# Side-chain replacements in a minibinder against a MoaD/ThiS family protein

The target is a MoaD/ThiS family protein from Thermodesulfobacteriota.

Target sequence: MAVTVAFHGFPEVRRAAGTTAFRLEPDPPTLGALLEALRERGVPVGERLLSPEGHIQDTVQVIRNGEEWLARDRPDTPLRPGDEITFLFMMAGG

Starting binder sequence: DIAKYRKALERLQKALEEAGGDSPELRNLTKIFGNLFNKYVKAIKNGASPAKIRLFSTRLTQLLPFVEEAIAQ

Here is the predicted structure of the unmutated complex.
């Protein structure tokens, strides 16, 4: 079950990987498993995405299919084949 | 302000067109901003609650810096 992940506002990802879009296969197909798949792939999301406790930072918006804002604190959120999940880091001034 | 968001969307669409569609970042952002703008306009037209309209406008405003950054690249 393939899911595409995109990043906005994560310069470390572009710098390290040369791209800000990734194809992953979370198992089970949930938001939480998607985050684990990112870690296993070695995507350098760092503290900008995840707290030390493994929670999505409150400065991050999670958007499904360019339309739906998902709750950051629901790792059991089911994903569907072909979903595109965008992580967007809200810009701070300067 | 609907005119500000419309102008930003038009600039984003033009930038994507000029890139020949060969920009995943512009394509993804255009999809996000465009869908949100369409919902905002529809909410105003249909007389949705002020809270719902403000949610859409807040999100559109928060996205404006990303639009400018993406166009500049």
């Amino acid at each position: 079950m393939a899911v595409t992940v995109a990043f906005h506002g994560f310069p470390e990802v572009r710098r390290a990987a040369g791209t800000t879009a990734f194809r992953l296969e979370p198992d089970p197909p949930t938001l939480g498993a998607l985050l684990e798949a990112l870690r296993e792939r070695g995507v350098p999301v760092g503290e900008r995405l995840l707290s030390p406790e493994g929670h999505i930072q409150d400065t991050v918006q999670v958007i499904r299919n360019g339309e739906e804002w998902l709750a950051r604190d629901r790792p059991d959120t089911p994903l569907r084949p072909g979903d595109e999940i965008t992580f967007l880091f809200m810009m701070a001034g300067g | 302000d609907i005119a500000k968001y419309r102008k930003a969307l038009e600039r984003l669409q033009k930038a994507l067109e000029e890139a020949g569609g060969d920009s995943p970042e512009l394509r993804n952002l255009t999809k996000i901003f465009g869908n949100l703008f369409n919902k905002y306009v529809k909410a105003i037209k249909n007389g949705a609650s002020p809270a719902k309209i403000r949610l859409f406008s807040t999100r559109l405003t928060q996205l404006l810096p990303f639009v400018e950054e993406a166009i500049a690249q």

Every structure and effect described here comes from a prediction model's assessment of the interface, not from measurement.

## Trial 1: Leu29 to Arg and Phe66 to Tyr

Together, these binder replacements weaken the modelled interaction. Leu29, in helix 2, only grazes the target's His8, whereas Arg29 packs and hydrogen-bonds there. Phe66, in helix 3, rests on the target's His8, Leu88 and Met90; Tyr66 leaves His8, adds Gly9, and hydrogen-bonds to the backbone from Phe89 to Met91. The richer contacts do not explain the loss, and the starting design remains the current lead.

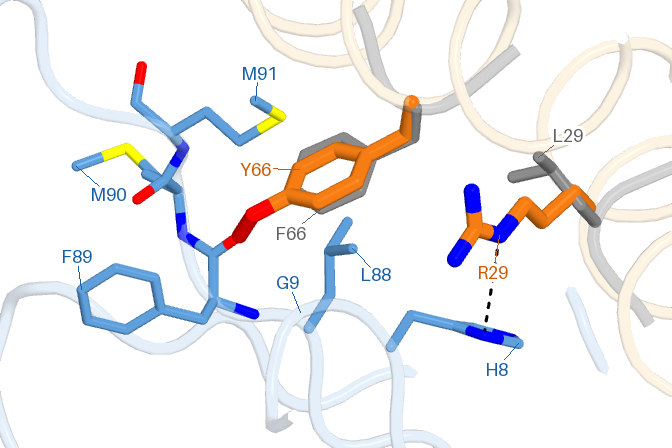
Leu29 to Arg and Phe66 to Tyr near the target's His8, Leu88 and Met90, with old side chains gray, new ones orange and target residues blue. Each close-up shows one of several predicted models, with close polar atoms joined by dashes; a bond that most other predictions lack is treated as absent in the text.

## Trial 2: Glu25 to Asp and Gln62 to Gly

The modelled interaction gets stronger, and this pair becomes part of the current lead. In helix 2, the shorter Asp25 preserves glutamate's salt bridge to the target's Arg14 and also lies against His8. In helix 3, Gly62 gives up most of glutamine's contact with the target's Met90. A closer fit at 25 or relief of crowding at 62 could be responsible, but neither is tested alone.

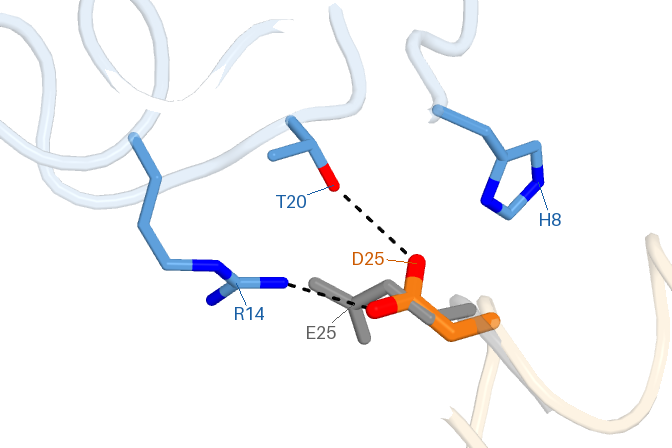
Glu25 to Asp, with the target's His8, Arg14 and Thr20.

## Trial 3: Ile32 to Phe

This replacement makes the modelled interaction much weaker and is discarded. Ile32 projects from helix 2 onto the target's Ile63, Gly66 and Thr86. With phenylalanine, the binder cannot be placed reliably, so its new contacts are unknown. A broad, rigid ring may not fit the space that isoleucine fills.

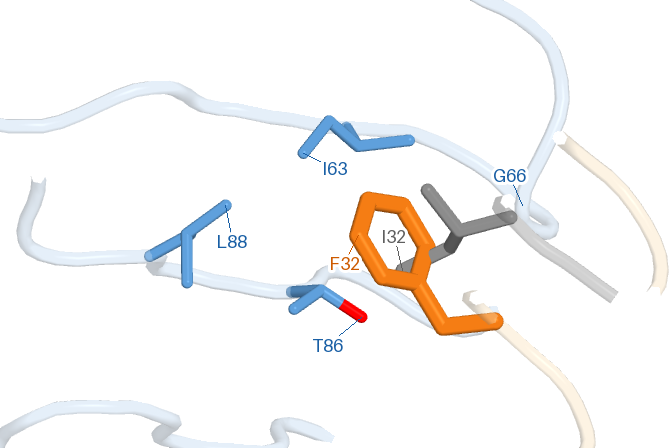
Ile32 to Phe, with the target's Ile63, Gly66, Thr86 and Leu88.

## Trial 4: Asn28 to His and Phe66 to Val

The result is a weaker modelled interaction, so the current lead stands. Asn28, in helix 2, hydrogen-bonds to the target's His8, Glu84 and Thr86, while His28 loses the link to His8. The small Val66 still reaches the target's Leu88 but no longer His8 or Met90. Both replacements withdraw from His8, a plausible cost that cannot be assigned to either one.

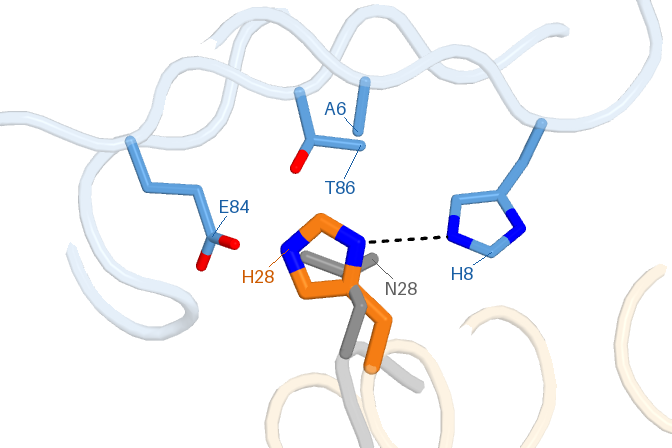
Asn28 to His, with the target's His8, Glu84 and Thr86.

## Trial 5: Ile32 to Thr

The modelled interaction weakens sharply, and Ile32 stays. Threonine keeps contact with the target's Ile63 and Gly66 but loses Thr86, and the binder's Lys39 stops packing against the target's Glu67. Threonine branches like isoleucine, yet it is shorter and carries a hydroxyl, so it probably covers this patch less fully and less favorably.

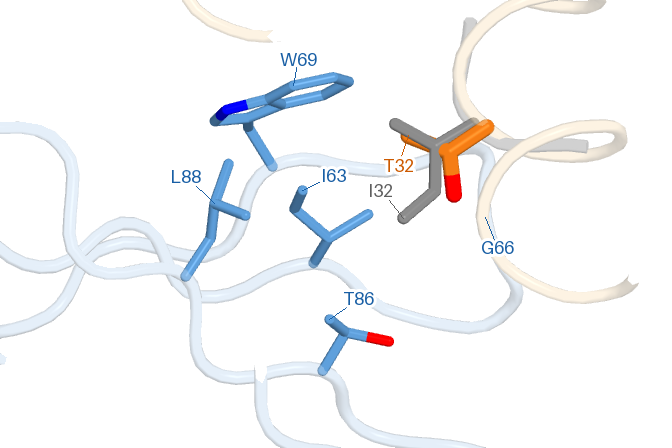
Ile32 to Thr, with the target's Ile63, Gly66 and Thr86.

## Trial 6: Leu63 to Lys and Phe66 to Met

A far weaker modelled interaction rules out this pair. Leu63 and Phe66 lie about a turn apart on helix 3, and both cover the target's Leu88. The variant has no dependable predicted placement. Putting a charge beside a hydrophobic residue could be costly, as could exchanging a ring for a flexible chain, but the trial does not separate them.

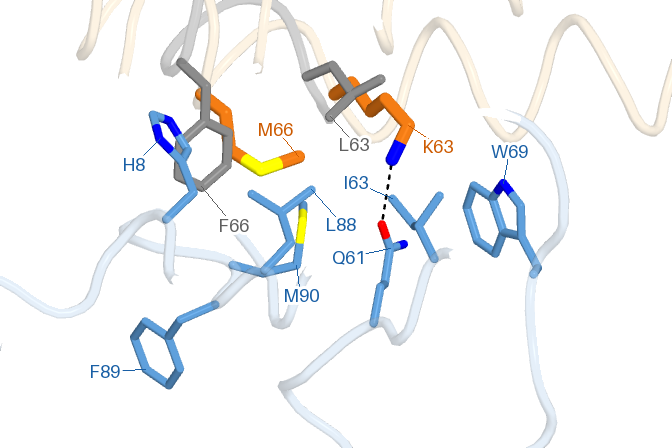
Leu63 to Lys and Phe66 to Met, with the target's His8, Leu88 and Met90.

## Trial 7: Leu29 to Ile and Asn35 to Trp

Here the modelled interaction becomes much weaker, and neither replacement is kept. Ile29 lies against the target's His8, as leucine does in the current lead. Further along helix 2, Trp35 trades asparagine's hydrogen bond to the target's Gly66 backbone for contacts with Glu67 and Trp69, including a hydrogen bond to Glu67. The binder's Lys39 loses its packing on Glu67. The bulky indole may disturb this loop edge, although isoleucine's different shape could also matter.

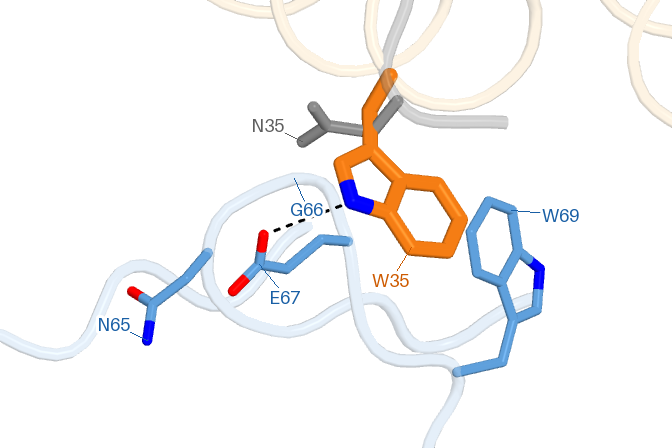
Asn35 to Trp, with the target's Gly66, Glu67 and Trp69.

## Trial 8: Asn28 to Arg

Arginine strengthens the modelled interaction and joins the current lead. It preserves asparagine's hydrogen bond to the target's His8, forms a salt bridge with Glu84 in place of a neutral hydrogen bond, and packs across Ala6 and Thr86. The binder's Lys31 also gains a hydrogen bond to the target's Asn65 backbone. Arginine seems well suited because its long stem can lie on the strands while its charged tip reaches polar partners.

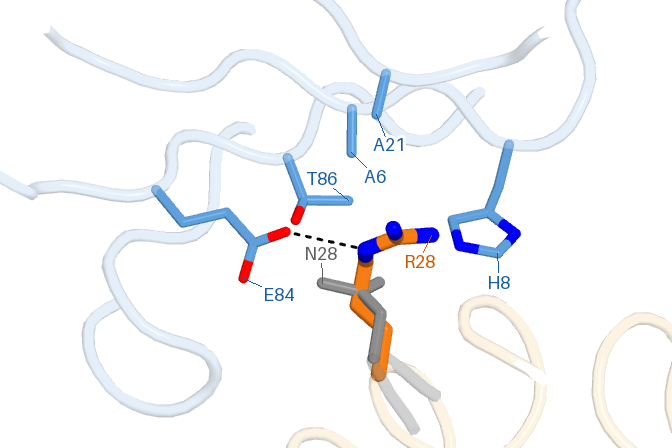
Asn28 to Arg, with the target's Ala6, His8, Glu84 and Thr86.

## Trial 9: Ile32 to His

The modelled interaction is far weaker with histidine, which is not retained. Isoleucine's fit against the target's Ile63, Gly66 and Thr86 gives way to a complex too uncertain to interpret. Taken with phenylalanine and threonine, this suggests that the site needs a medium-sized aliphatic side chain and accepts neither rings nor polar groups easily.

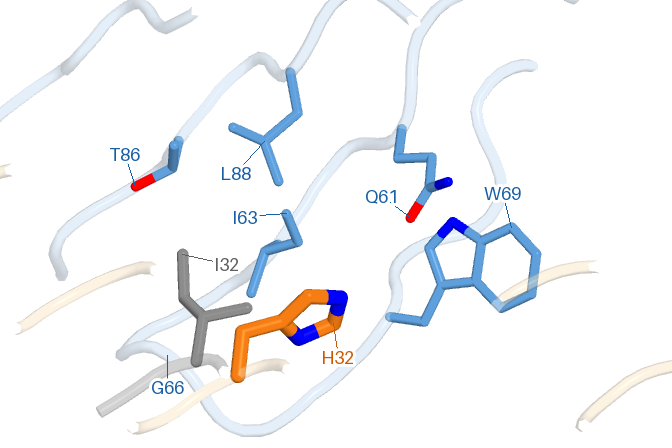
Ile32 to His, with the target's Ile63, Gly66 and Thr86.

## Trial 10: Lys52 to Glu

The modelled interaction is essentially unchanged, so the current lead keeps Lys52. Neither side chain at this helix 3 position makes a lasting contact with the target, which probably explains why even a charge reversal matters so little.

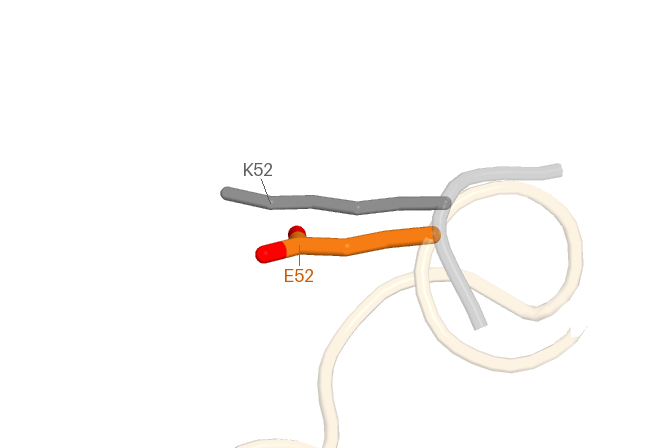
Lys52 to Glu, with no target residue near enough to be drawn.

## Trial 11: Arg28 to His and Phe66 to His

This combination greatly weakens the modelled interaction and is set aside. His28 merely brushes the target's Ala6, His8 and Glu84, losing arginine's hydrogen bond and salt bridge. His66 stays against the target's His8 and Leu88, and exchanges phenylalanine's packing on Phe89 and Met90 for a hydrogen bond to the Phe89 backbone. The disruption looks greater at 28, but this trial alone cannot locate the cause.

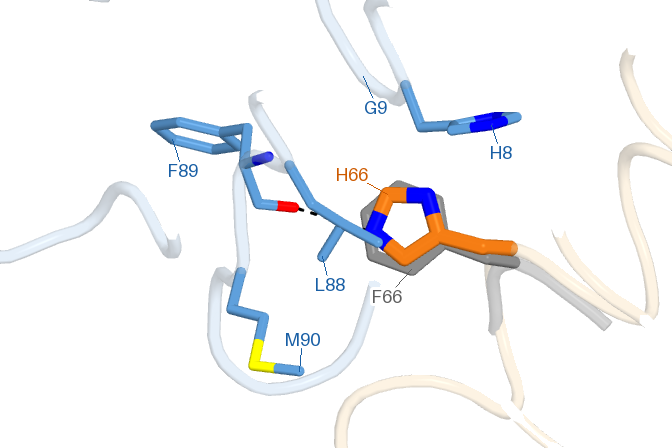
Phe66 to His, with the target's His8, Leu88, Phe89 and Met90.

## Trial 12: Lys31 to Glu

The modelled interaction holds about steady, and Lys31 remains. Lysine, in helix 2, lies against the target's Gly66 and hydrogen-bonds to the Asn65 backbone. Glutamate loses these contacts and brings a negative charge near the target's Glu84. The contacts would suggest a penalty, so they do not explain the result; this position may simply contribute little.

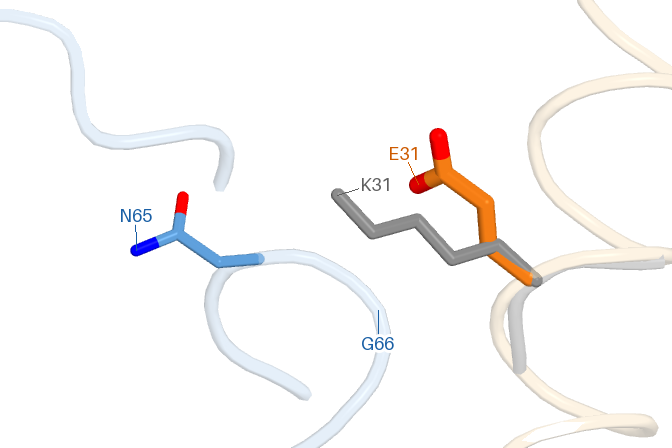
Lys31 to Glu, with the target's Asn65 and Gly66.

## Trial 13: Arg28 to His

On its own, this replacement leaves the modelled interaction much weaker, so Arg28 stays. Histidine hydrogen-bonds to the target's His8 and Thr86 but loses the Ala6 packing and Glu84 salt bridge. The binder's Lys31 leaves the target's Asn65 to pair with Glu84, without making up the loss. A short, mostly neutral ring apparently lacks arginine's reach and charge, which could be enough to account for trial 11.

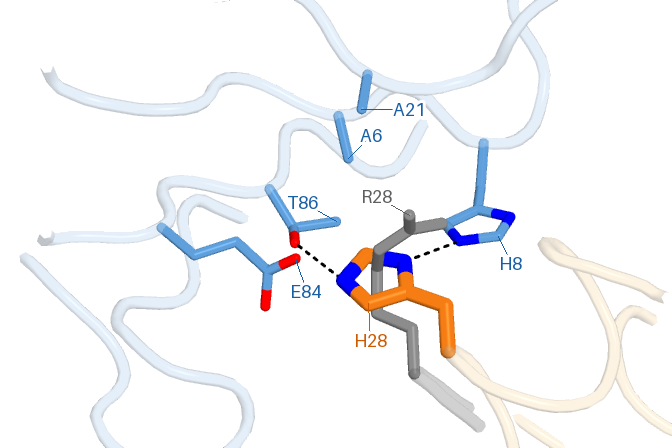
Arg28 to His, with the target's Ala6, His8, Glu84 and Thr86.

## Trial 14: Lys39 to His and Arg59 to Leu

With these replacements the modelled interaction gets weaker, and both are dropped. Lys39, in helix 2, hydrogen-bonds to the target's Glu67 backbone, while His39 finds no consistent partner. Arg59, in helix 3, lies on the target's Trp69, which Leu59 only skims. The binder's Lys31 gains a salt bridge to Glu67, but that does not compensate. Shortening either long, basic side chain could explain the decline.

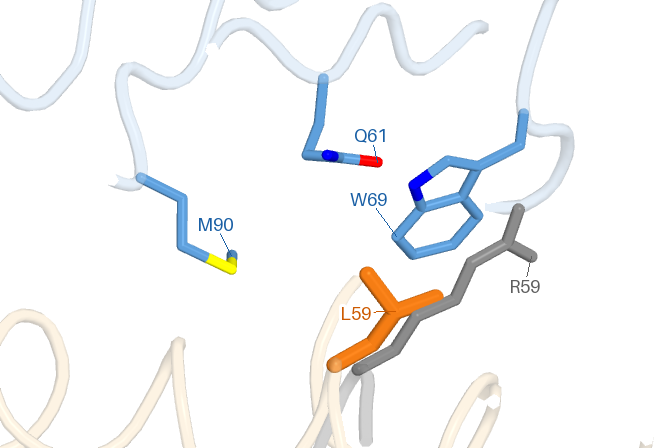
Arg59 to Leu, with the target's Gln61, Trp69 and Met90.

## Trial 15: Leu29 to Asn

The modelled interaction loses a great deal of strength, and Leu29 is kept. Asparagine swaps leucine's packing on the target's His8 for a hydrogen bond, while the binder's Arg28 loses its own bond to that ring. The new polar group may compete with its neighbor and remove useful nonpolar cover at the same time.

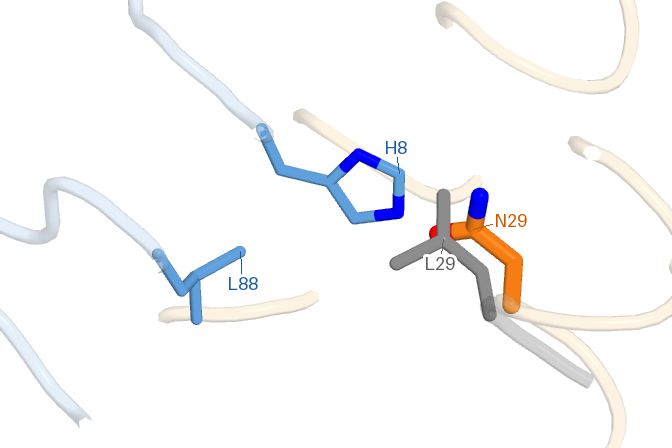
Leu29 to Asn, with the target's His8 and Leu88.

## Trial 16: Phe66 to His

The modelled interaction gets stronger, and His66 enters the current lead. Like phenylalanine, histidine presents a flat ring to the target's His8 and Leu88. It gives up packing on Phe89 and Met90 but hydrogen-bonds to the Phe89 backbone. Meanwhile the binder's Leu63 picks up the target's Met90, and Leu36 meets Trp69. A compact ring with a polar edge appears to suit this site, and the loss in trial 11 now points to His28.

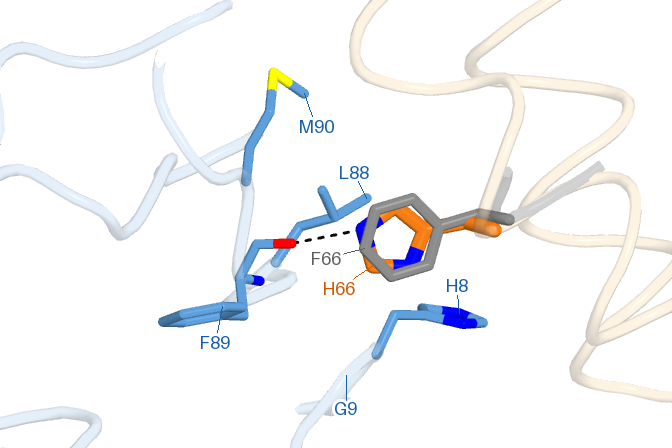
Phe66 to His, with the target's His8, Leu88, Phe89 and Met90.

## The final design

The best design carries Glu25 to Asp, Asn28 to Arg, Gln62 to Gly and Phe66 to His. Its modelled interaction is far stronger than that of the starting binder, and its interface is predicted with confidence.

Final binder sequence: DIAKYRKALERLQKALEEAGGDSPDLRRLTKIFGNLFNKYVKAIKNGASPAKIRLFSTRLTGLLPHVEEAIAQ

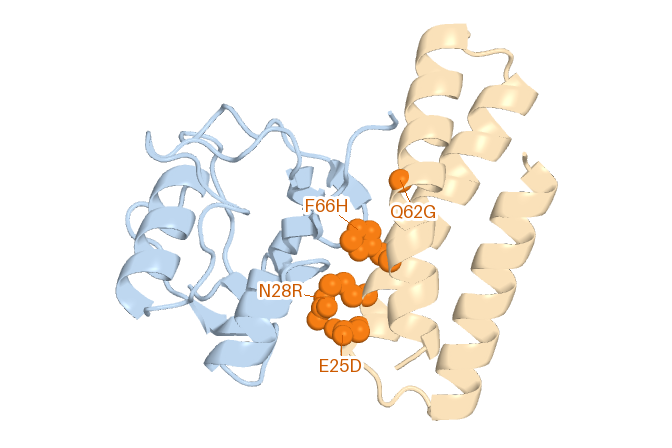
The whole final complex, with the target pale blue, the binder pale orange and side chains that differ from the start as orange spheres.

## What this target wants from a binder

The predictions favor isoleucine at binder position 32, against the target's Ile63, Gly66 and Thr86. Around the target's His8, they favor arginine at 28, leucine at 29 and histidine at 66. Arg28 keeps its packing and His8 hydrogen bond in the final model, though its Glu84 salt bridge is not evident there, so reach may matter as much as charge.

Support for the remaining positions comes from paired replacements. It favors Asp25 together with Gly62, nonpolar Leu63 over the target's Leu88, Asn35 and Lys39 for bonding to the target's Gly66 and Glu67 backbone, and Arg59 on the target's Trp69. Binder positions 31 and 52 tolerate charge reversal.

The predictions argue most clearly against rings or a small polar residue at 32, histidine at 28 and asparagine at 29. A new hydrogen bond is no sure gain: it appears most useful when the surrounding packing and the neighbors' bonds survive.